Client: The target is restriction endonuclease subunit S from Oscillatoriophycideae: MSIPPKIQILINQLDRQLNEIEQQAAQGINLLRSLLSYFPENVILMQYFAYLNTILFFLETARRQIQTTIDTISDEDVPRELIQEAGEDLGMLQGKIIEEKIRLQRLIDFLGNNP

The starting minibinder is: DEDDEDDEEVEELIEELEEAIERGDDAEVYVDLGARLLEVVSYKQFKAAARVIAKALLSFEDLTARERRLAGQLGQLVVAKEARLQAEARARAA

In silico complex, binder last:
């Protein structure tokens, strides 16, 4: 049984969103390396540096969850209820990813406006 | 007083962490030393501890997923300690 088209669309959207977050987080880390090397006792910069590294770790976890979900619904004779649950789990994950993207954008904006 | 002996322990851990950074030790060494340092550091020495921990975090270059987790873990320990020290300072002022 192949993956339902609506779930495949959601998976593709998740992949794009994760790639966008990854690019932004990597850019933020590079900026913070420069700022933190100049201000090494600034705990706020250290907090943001640590936060961005946890975002990149979260991306790995999210990609594993997506793959686990794909594996679960790719088995033979998968009940309709499990397919529905998979769609709901991925939808919840997308909500979490959107929240992280918003928080990340606010951080990037803050770093661009504050010396 | 006992605070003076804790200050010497803090200075020794700072030196140990600085030496580990100079050697290019593994990220787990930095997290272990940083955590031990943060356990004993007082409010007055917190900035010195934060500076050497920042130096350790900046020594991570091309991070693996493991190293990113460890860097996040160490940074969170610094933030938690600062919050604890600030809460203690507010309680004393009350």
């Amino acid at each position: 049984m192949s993956i339902p088209p609506k779930i495949q669309i959601l998976i593709n959207q998740l992949d794009r969103q994760l790639n966008e977050i990854e690019q932004q987080a990597a850019q933020g880390i590079n900026l913070l390396r420069s700022l933190l090397s100049y201000f090494p006792e600034n705990v706020i910069l250290m907090q943001y540096f640590a936060y961005l590294n946890t975002i990149l770790f979260f991306l790995e976890t999210a990609r594993r969850q997506i793959q686990t979900t794909i594996d679960t619904i790719s088995d033979e004779d998968v009940p309709r209820e499990l397919i529905q649950e998979a769609g709901e789990d991925l939808g919840m994950l997308q909500g979490k990813i959107i929240e992280e993207k918003i928080r990340l954008q606010r951080l990037i904006d803050f770093l661009g406006n504050n010396p | 007083d006992e605070d003076d002996e804790d200050d010497e322990e803090v200075e020794e851990l700072i030196e140990e962490l600085e030496e580990a950074i100079e050697r290019g030790d593994d990220a787990e060494v930095y997290v272990d030393l940083g955590a031990r340092l943060l356990e004993v550091v007082s409010y007055k020495q917190f900035k010195a501890a934060a500076r050497v921990i920042a130096k350790a975090l900046l020594s991570f270059e091309d991070l693996t997923a493991r190293e990113r987790r460890l860097a996040g873990q160490l940074g969170q320990l610094v933030v938690a300690k600062e919050a604890r020290l600030q809460a203690e300072a507010r309680a004393r002022a009350a």

Consultant: Every structure and every verdict on binding here comes from computation, and none from measurement.

Client: The first candidate changes binder phenylalanine 46 to leucine and leucine 57 to tyrosine. Both sit in helix 3, Phe46 against target Val43 and Leu57 against target Met46 and Phe49. Does predicted binding get worse or better?

Consultant: Far worse, most likely. No reliable complex emerges. Tyrosine may be too bulky and polar for that hydrophobic patch, but either substitution could be responsible.

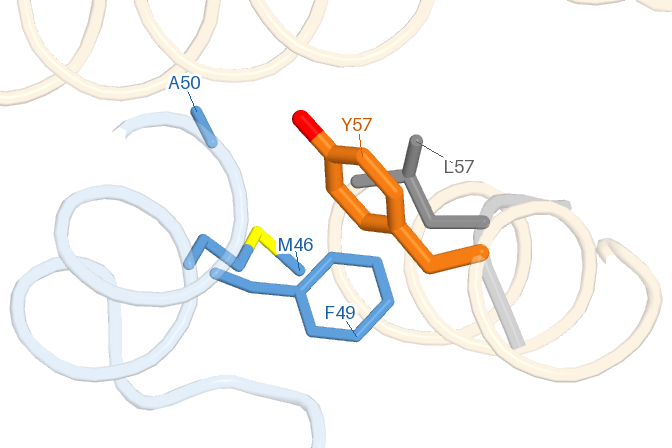
Leucine 57 to tyrosine, with the old side chain gray, the new one orange, and target Met46, Phe49 and Ala50 blue. In every panel, a dashed line is a polar contact in that particular model; the discussion ignores those that don't recur across predictions.

Client: Say we change leucine 58 to tryptophan and phenylalanine 60 to proline. Both original backbones hydrogen-bond to target Arg33, and Leu58 rests against target Arg33, Leu36 and Ser37. Gain, loss, or no real change?

Consultant: A large predicted loss, with no dependable placement of the binder. Tryptophan could crowd the site, or proline could distort the loop after helix 3.

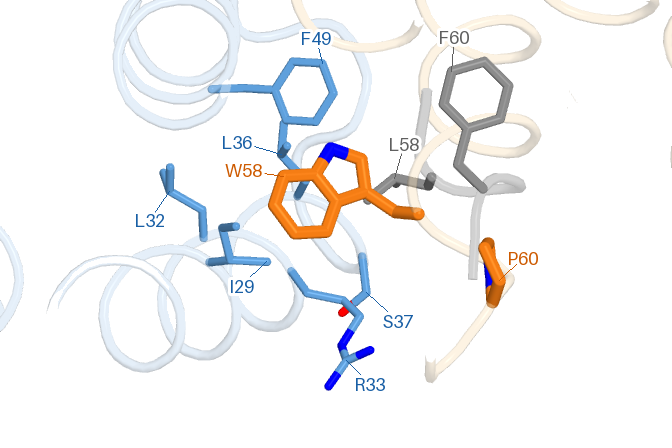
Leucine 58 to tryptophan and phenylalanine 60 to proline, with target residues including Arg33, Leu36 and Ser37.

Client: Binder Ala71, in helix 4, touches target Asn53. Does alanine 71 to leucine retain, exceed or fall short of the starting design's binding?

Consultant: It is predicted to retain it, so the starting design remains the current lead. Leucine only grazes target Ala50, suggesting that its extra carbons find little to cover.

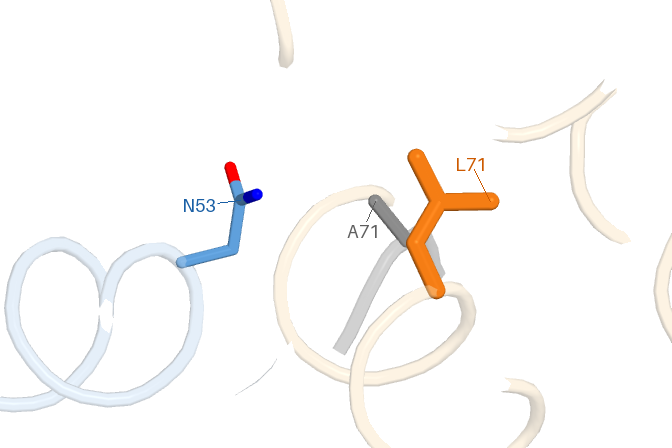
Alanine 71 to leucine, beside target Asn53.

Client: In the same helix, Arg68 hydrogen-bonds to target Asn53 and leans on target Leu56. Does arginine 68 to tyrosine give tighter binding?

Consultant: Yes, much tighter in the prediction, and this becomes the current lead. Tyr68 lies against target Leu56 and Phe57. An aromatic ring plausibly suits those nonpolar side chains better than a flexible, charged arginine does.

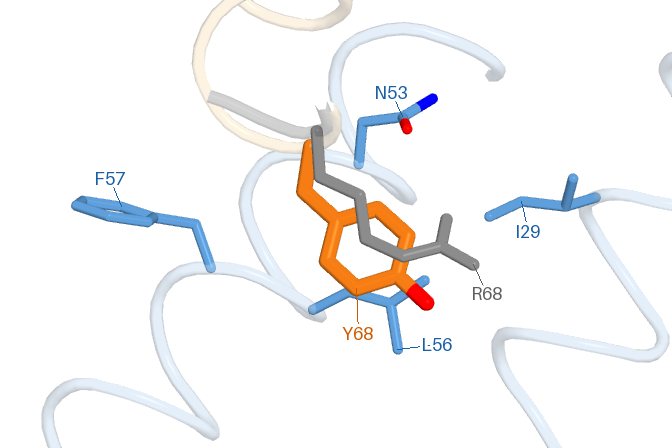
Arginine 68 to tyrosine, with target Ile29, Asn53, Leu56 and Phe57.

Client: Binder Ala54, in helix 3, nestles against target Leu36 and Pro40, while Gly72, in helix 4, skims target Ala50, Asn53 and Thr54. Is alanine 54 to phenylalanine with glycine 72 to valine deleterious?

Consultant: Yes, it is predicted to be severely so, and no convincing complex forms. Both substitutions add bulk where the helices approach the target, so either might force the surfaces apart.

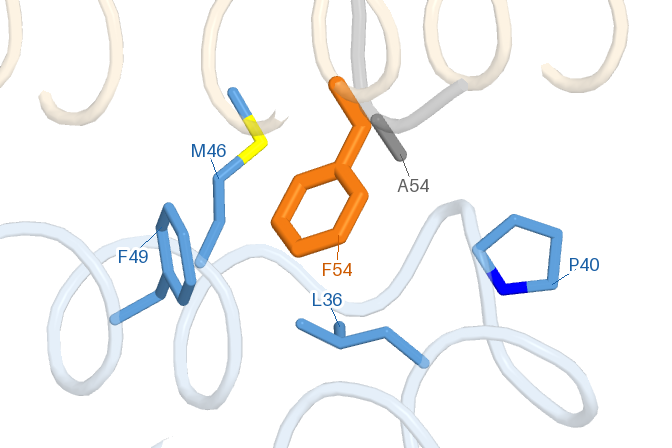
Alanine 54 to phenylalanine, with target Leu36, Pro40, Met46 and Phe49.

Client: If we introduce only alanine 54 to leucine, at that same contact with target Leu36 and Pro40, should we expect improvement?

Consultant: No, expect a steep decline. The binder has no credible docking position, which suggests that this space cannot hold a leucine.

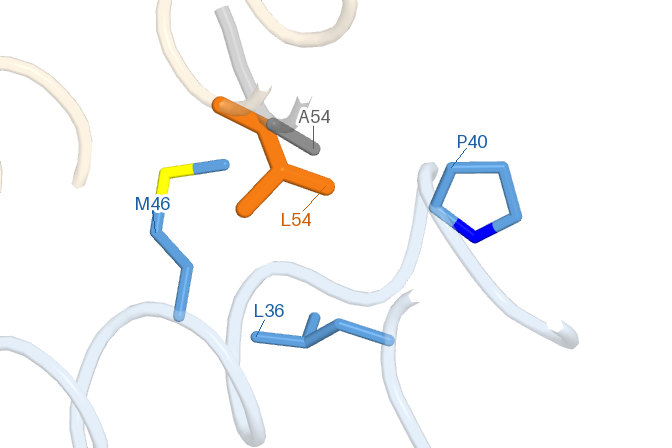
Alanine 54 to leucine, with target Leu36, Pro40 and Met46.

Client: Binder Tyr68 covers target Leu56 and Phe57. Is binding worse or better with tyrosine 68 to glutamine?

Consultant: Far worse, the prediction says, with no trustworthy arrangement to inspect. Glutamine can form hydrogen bonds but probably cannot replace the ring's broad packing surface.

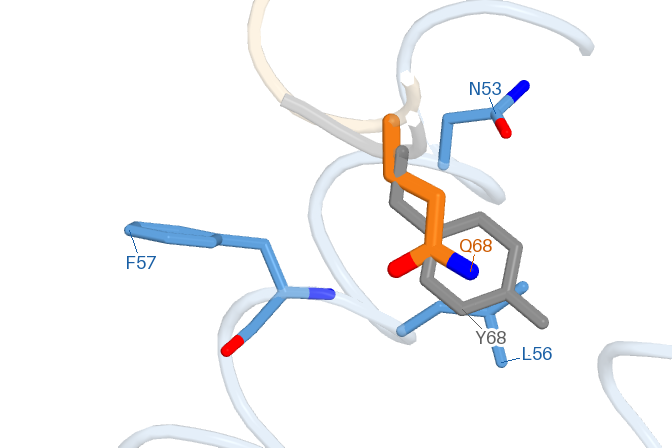
Tyrosine 68 to glutamine, with target Asn53, Leu56 and Phe57.

Client: In the current lead, loop residue Phe60 only brushes target Arg33. Say we change phenylalanine 60 to leucine. Gain, loss, or no real change?

Consultant: A predicted gain, so Leu60 joins Tyr68 in the current lead. Leucine also just brushes target Arg33. Elsewhere, binder Ala50 picks up target Glu41, and binder Val78 loses target Val43. The binder may settle differently, but the local contacts do not explain the gain.

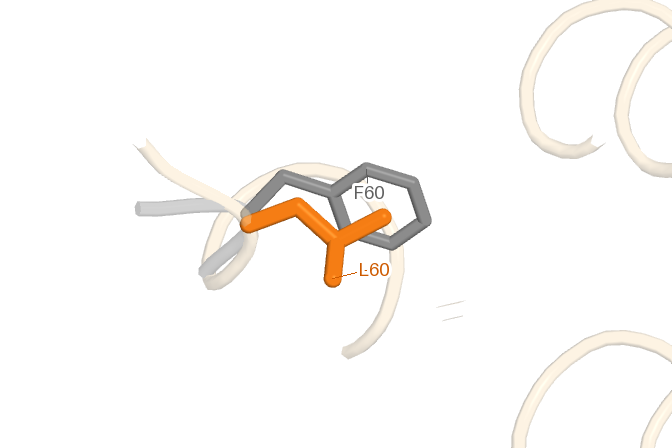
Phenylalanine 60 to leucine, with no target residue near enough to draw.

Client: Take alanine 50 to arginine, at that helix 3 contact with target Glu41, plus leucine 60 to aspartate, beside target Arg33. Does this candidate match, exceed or fall short of the current lead?

Consultant: It falls far short in the prediction. Arg50 meets target Val43, which binder Phe46 no longer touches, and the Asp60 backbone hydrogen-bonds to target Arg33. Arginine may displace a useful hydrophobic contact, though aspartate could share the blame.

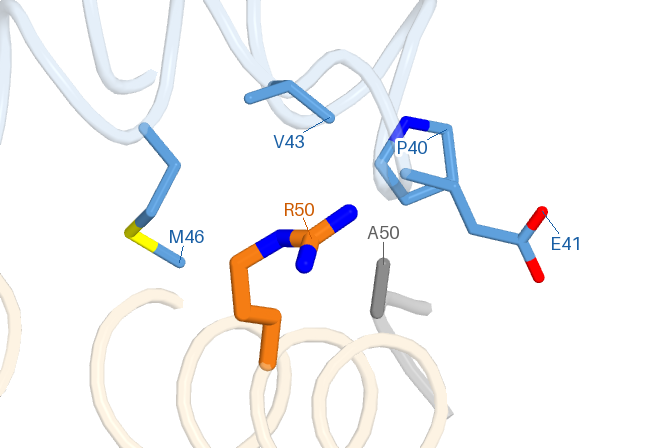
Alanine 50 to arginine, with target Pro40, Glu41, Val43 and Met46.

Client: Binder Val78, in helix 4, presses on target Met46. Does the valine 78 to isoleucine candidate bind more tightly?

Consultant: No, much less tightly as modelled, and its position becomes uncertain. Isoleucine adds just one carbon, so the fit here is probably already snug.

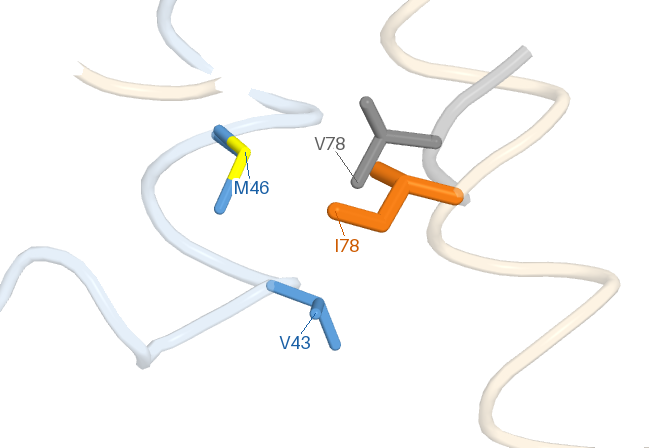
Valine 78 to isoleucine, beside target Val43 and Met46.

Client: Binder Leu58 now touches target Arg33, Leu36, Ser37 and Phe49, and Ala65, in helix 4, meets target Glu60. Is leucine 58 to tyrosine with alanine 65 to tyrosine deleterious?

Consultant: Yes, the computed effect is very damaging, leaving no well-defined complex. Either large ring could obstruct the interface.

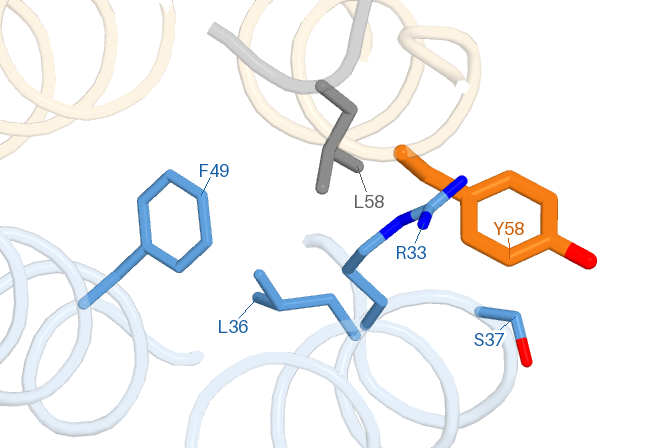
Leucine 58 to tyrosine, with target Arg33, Leu36, Ser37 and Phe49.

Client: Farther along helix 4, Glu82 lies against target Val43. Should we expect glutamate 82 to isoleucine to improve the binder?

Consultant: No, expect a large decline. Ile82 still touches target Val43, so the contacts leave this unexplained. Giving a hydrophobic residue a hydrophobic partner does not guarantee a benefit.

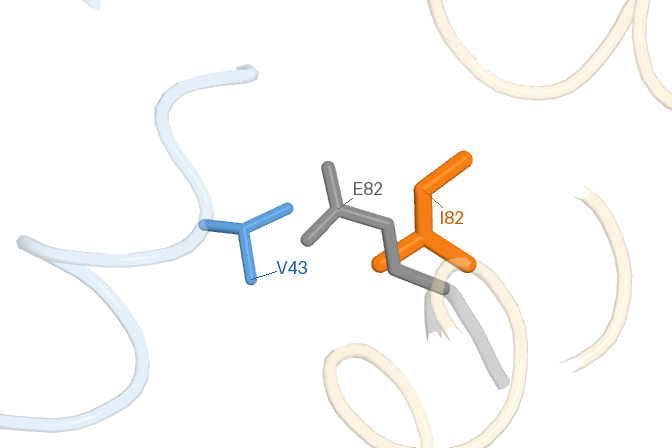
Glutamate 82 to isoleucine, beside target Val43.

Client: Binder Arg69, also in helix 4, rests on target Phe57. Does arginine 69 to glutamine make predicted binding worse or better?

Consultant: Worse, most likely. Gln69 keeps that contact, but the longer arginine may cover the ring better or attract its face through positive charge.

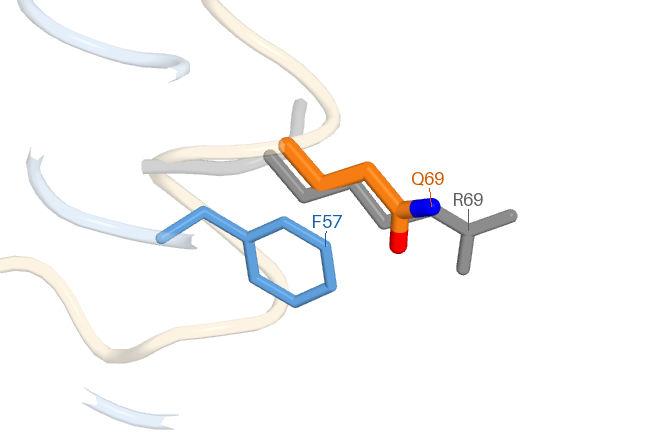
Arginine 69 to glutamine, beside target Phe57.

Client: Say we change valine 79 to lysine, where helix 4 meets target Val43 and Gln47. Gain, loss, or neither?

Consultant: A heavy predicted loss, without a reliable bound structure. Lysine probably brings a charge into a partly buried spot, where shedding its water is costly.

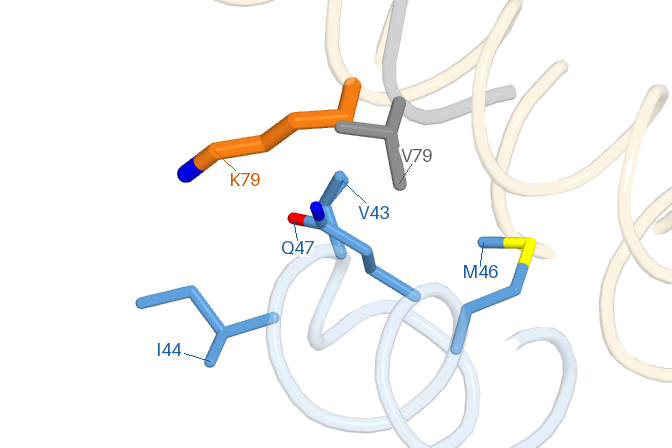
Valine 79 to lysine, with target Val43, Ile44, Met46 and Gln47.

Client: Binder Ala50 touches target Glu41, and Tyr68 now spans target Asn53, Leu56 and Phe57. Does alanine 50 to arginine with tyrosine 68 to arginine retain, exceed or fall short of the current lead's binding?

Consultant: It is predicted to fall far short. Hydrogen bonds appear from Arg50 to the target's Glu41 backbone, from Arg68 to target Asn53, and from the binder's Leu60 backbone to target Arg33. However, position 68 loses target Phe57, and binder Phe46 and Val79 both lose target Val43. The lost packing seems to outweigh the new bonds, though the two substitutions cannot be separated here.

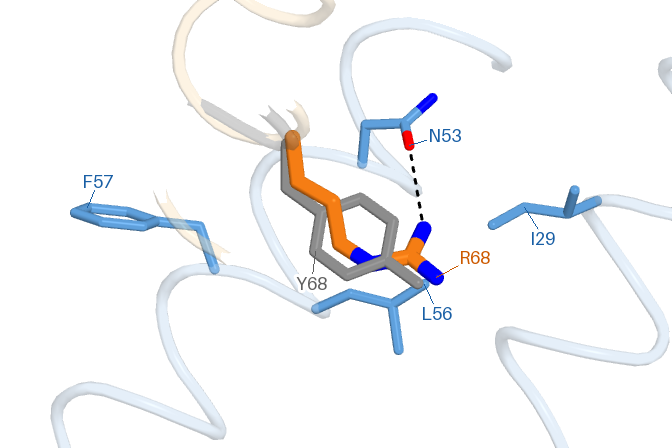
Tyrosine 68 to arginine, with target Ile29, Asn53, Leu56 and Phe57.

Client: Binder Ala54 still sits against target Leu36 and Pro40. Does alanine 54 to serine tighten binding?

Consultant: No, modelled binding is much weaker. Ser54 touches target Pro40 and hydrogen-bonds to its backbone but gives up target Leu36, while binder Ala50 loses target Glu41. The hydroxyl apparently cannot make up for those contacts.

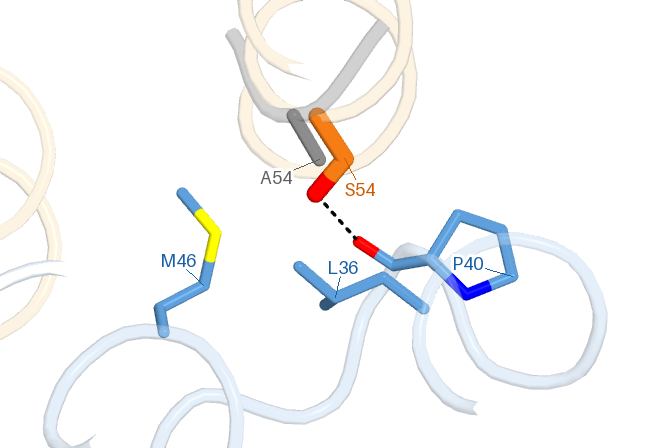
Alanine 54 to serine, with target Leu36, Pro40 and Met46.

Client: Is tyrosine 68 to phenylalanine deleterious, where the ring meets target Asn53, Leu56 and Phe57?

Consultant: Yes, strongly, according to the prediction, which finds no convincing placement. Only the hydroxyl is removed, so a ring alone seems insufficient. Tyr68 shows no hydrogen bond to the target, leaving the hydroxyl's role unclear.

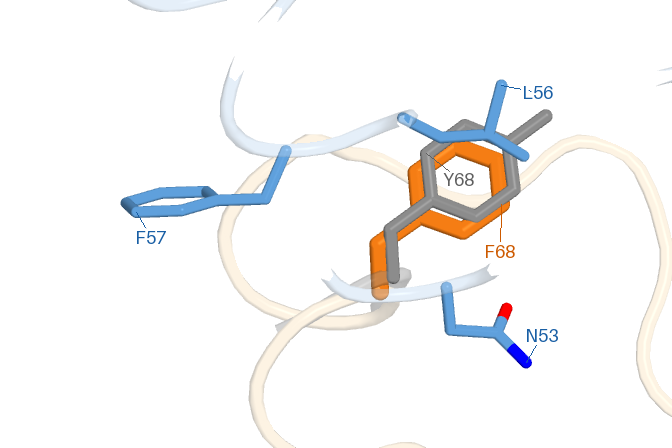
Tyrosine 68 to phenylalanine, with target Asn53, Leu56 and Phe57.

Client: If we introduce leucine 58 to tyrosine alone, amid target Arg33, Leu36, Ser37 and Phe49, should we expect improvement?

Consultant: No, expect a sharp decline, with the binding geometry unresolved. This substitution does harm even without the change at binder position 65, probably because a long, rigid ring cannot fit where leucine does.

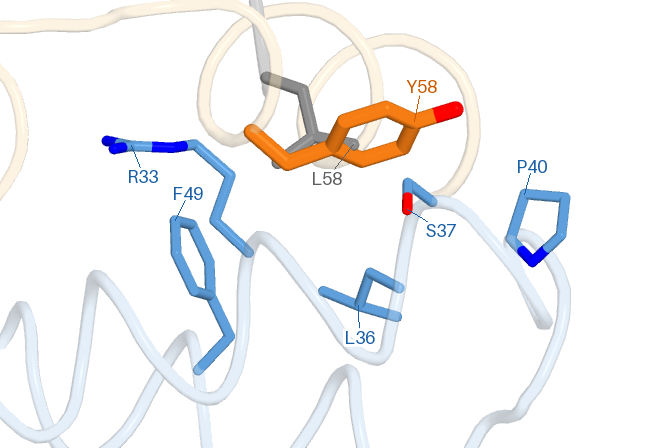
Leucine 58 to tyrosine, with target Arg33, Leu36, Ser37, Pro40 and Phe49.

Client: Consider alanine 54 to threonine with glutamate 82 to histidine. Ala54 contacts target Leu36 and Pro40, and Glu82 contacts target Val43. Is predicted binding worse or better?

Consultant: Better, most likely, and both substitutions enter the current lead. Thr54 keeps target Leu36 and Pro40, reaches target Met46 and hydrogen-bonds to the Pro40 backbone. His82 stays against target Val43. Threonine may combine serine's hydroxyl with a methyl group that preserves packing, without leucine's bulk. Neither substitution appears alone, however, so neither can take the credit.

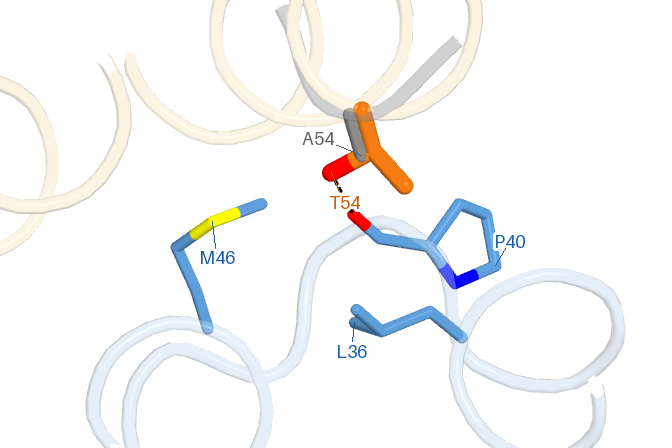
Alanine 54 to threonine, with target Leu36, Pro40 and Met46.

Client: Which design comes out best overall?

Consultant: The one carrying Thr54, Leu60, Tyr68 and His82, which is predicted to bind far better than the starting design: DEDDEDDEEVEELIEELEEAIERGDDAEVYVDLGARLLEVVSYKQFKAAARVITKALLSLEDLTAREYRLAGQLGQLVVAKHARLQAEARARAA

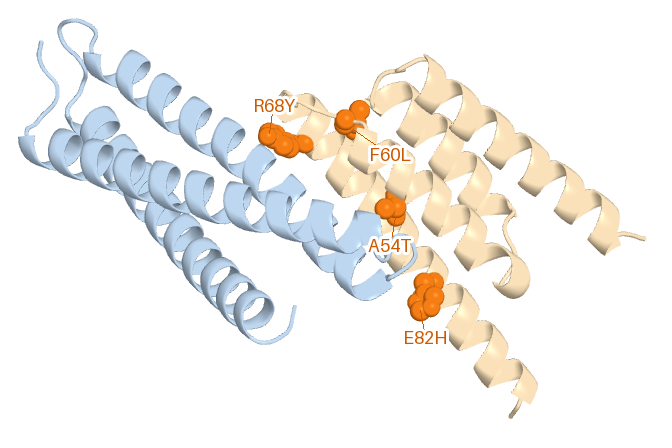
The final complex, with the target pale blue, the binder pale orange, and side chains that differ from the start as orange spheres.

Client: What does this target want from a binder?

Consultant: The predictions favor two helices fitted closely to a largely hydrophobic surface. On binder helix 3, Phe46 covers target Val43, Leu57 meets target Met46 and Phe49, and Leu58 lies against target Leu36 while its backbone bonds to target Arg33. Binder position 54 needs something small that preserves packing: alanine, or threonine as seen alongside His82. In the following loop, leucine is preferred to phenylalanine at 60.

On helix 4, the predictions favor tyrosine specifically at 68, across target Asn53, Leu56 and Phe57, and arginine over glutamine at 69. Compact valines at 78 and 79 suit the patch around target Val43 and Met46, while binder position 82 accommodates polar glutamate or histidine.

They argue against extra bulk at binder positions 58 and 78, leucine or serine at 54, lysine at 79 and isoleucine at 82. Arginine at 50 is also suspect, though it appears only in pairs. New hydrogen bonds accompany a predicted gain only when the surrounding packing survives.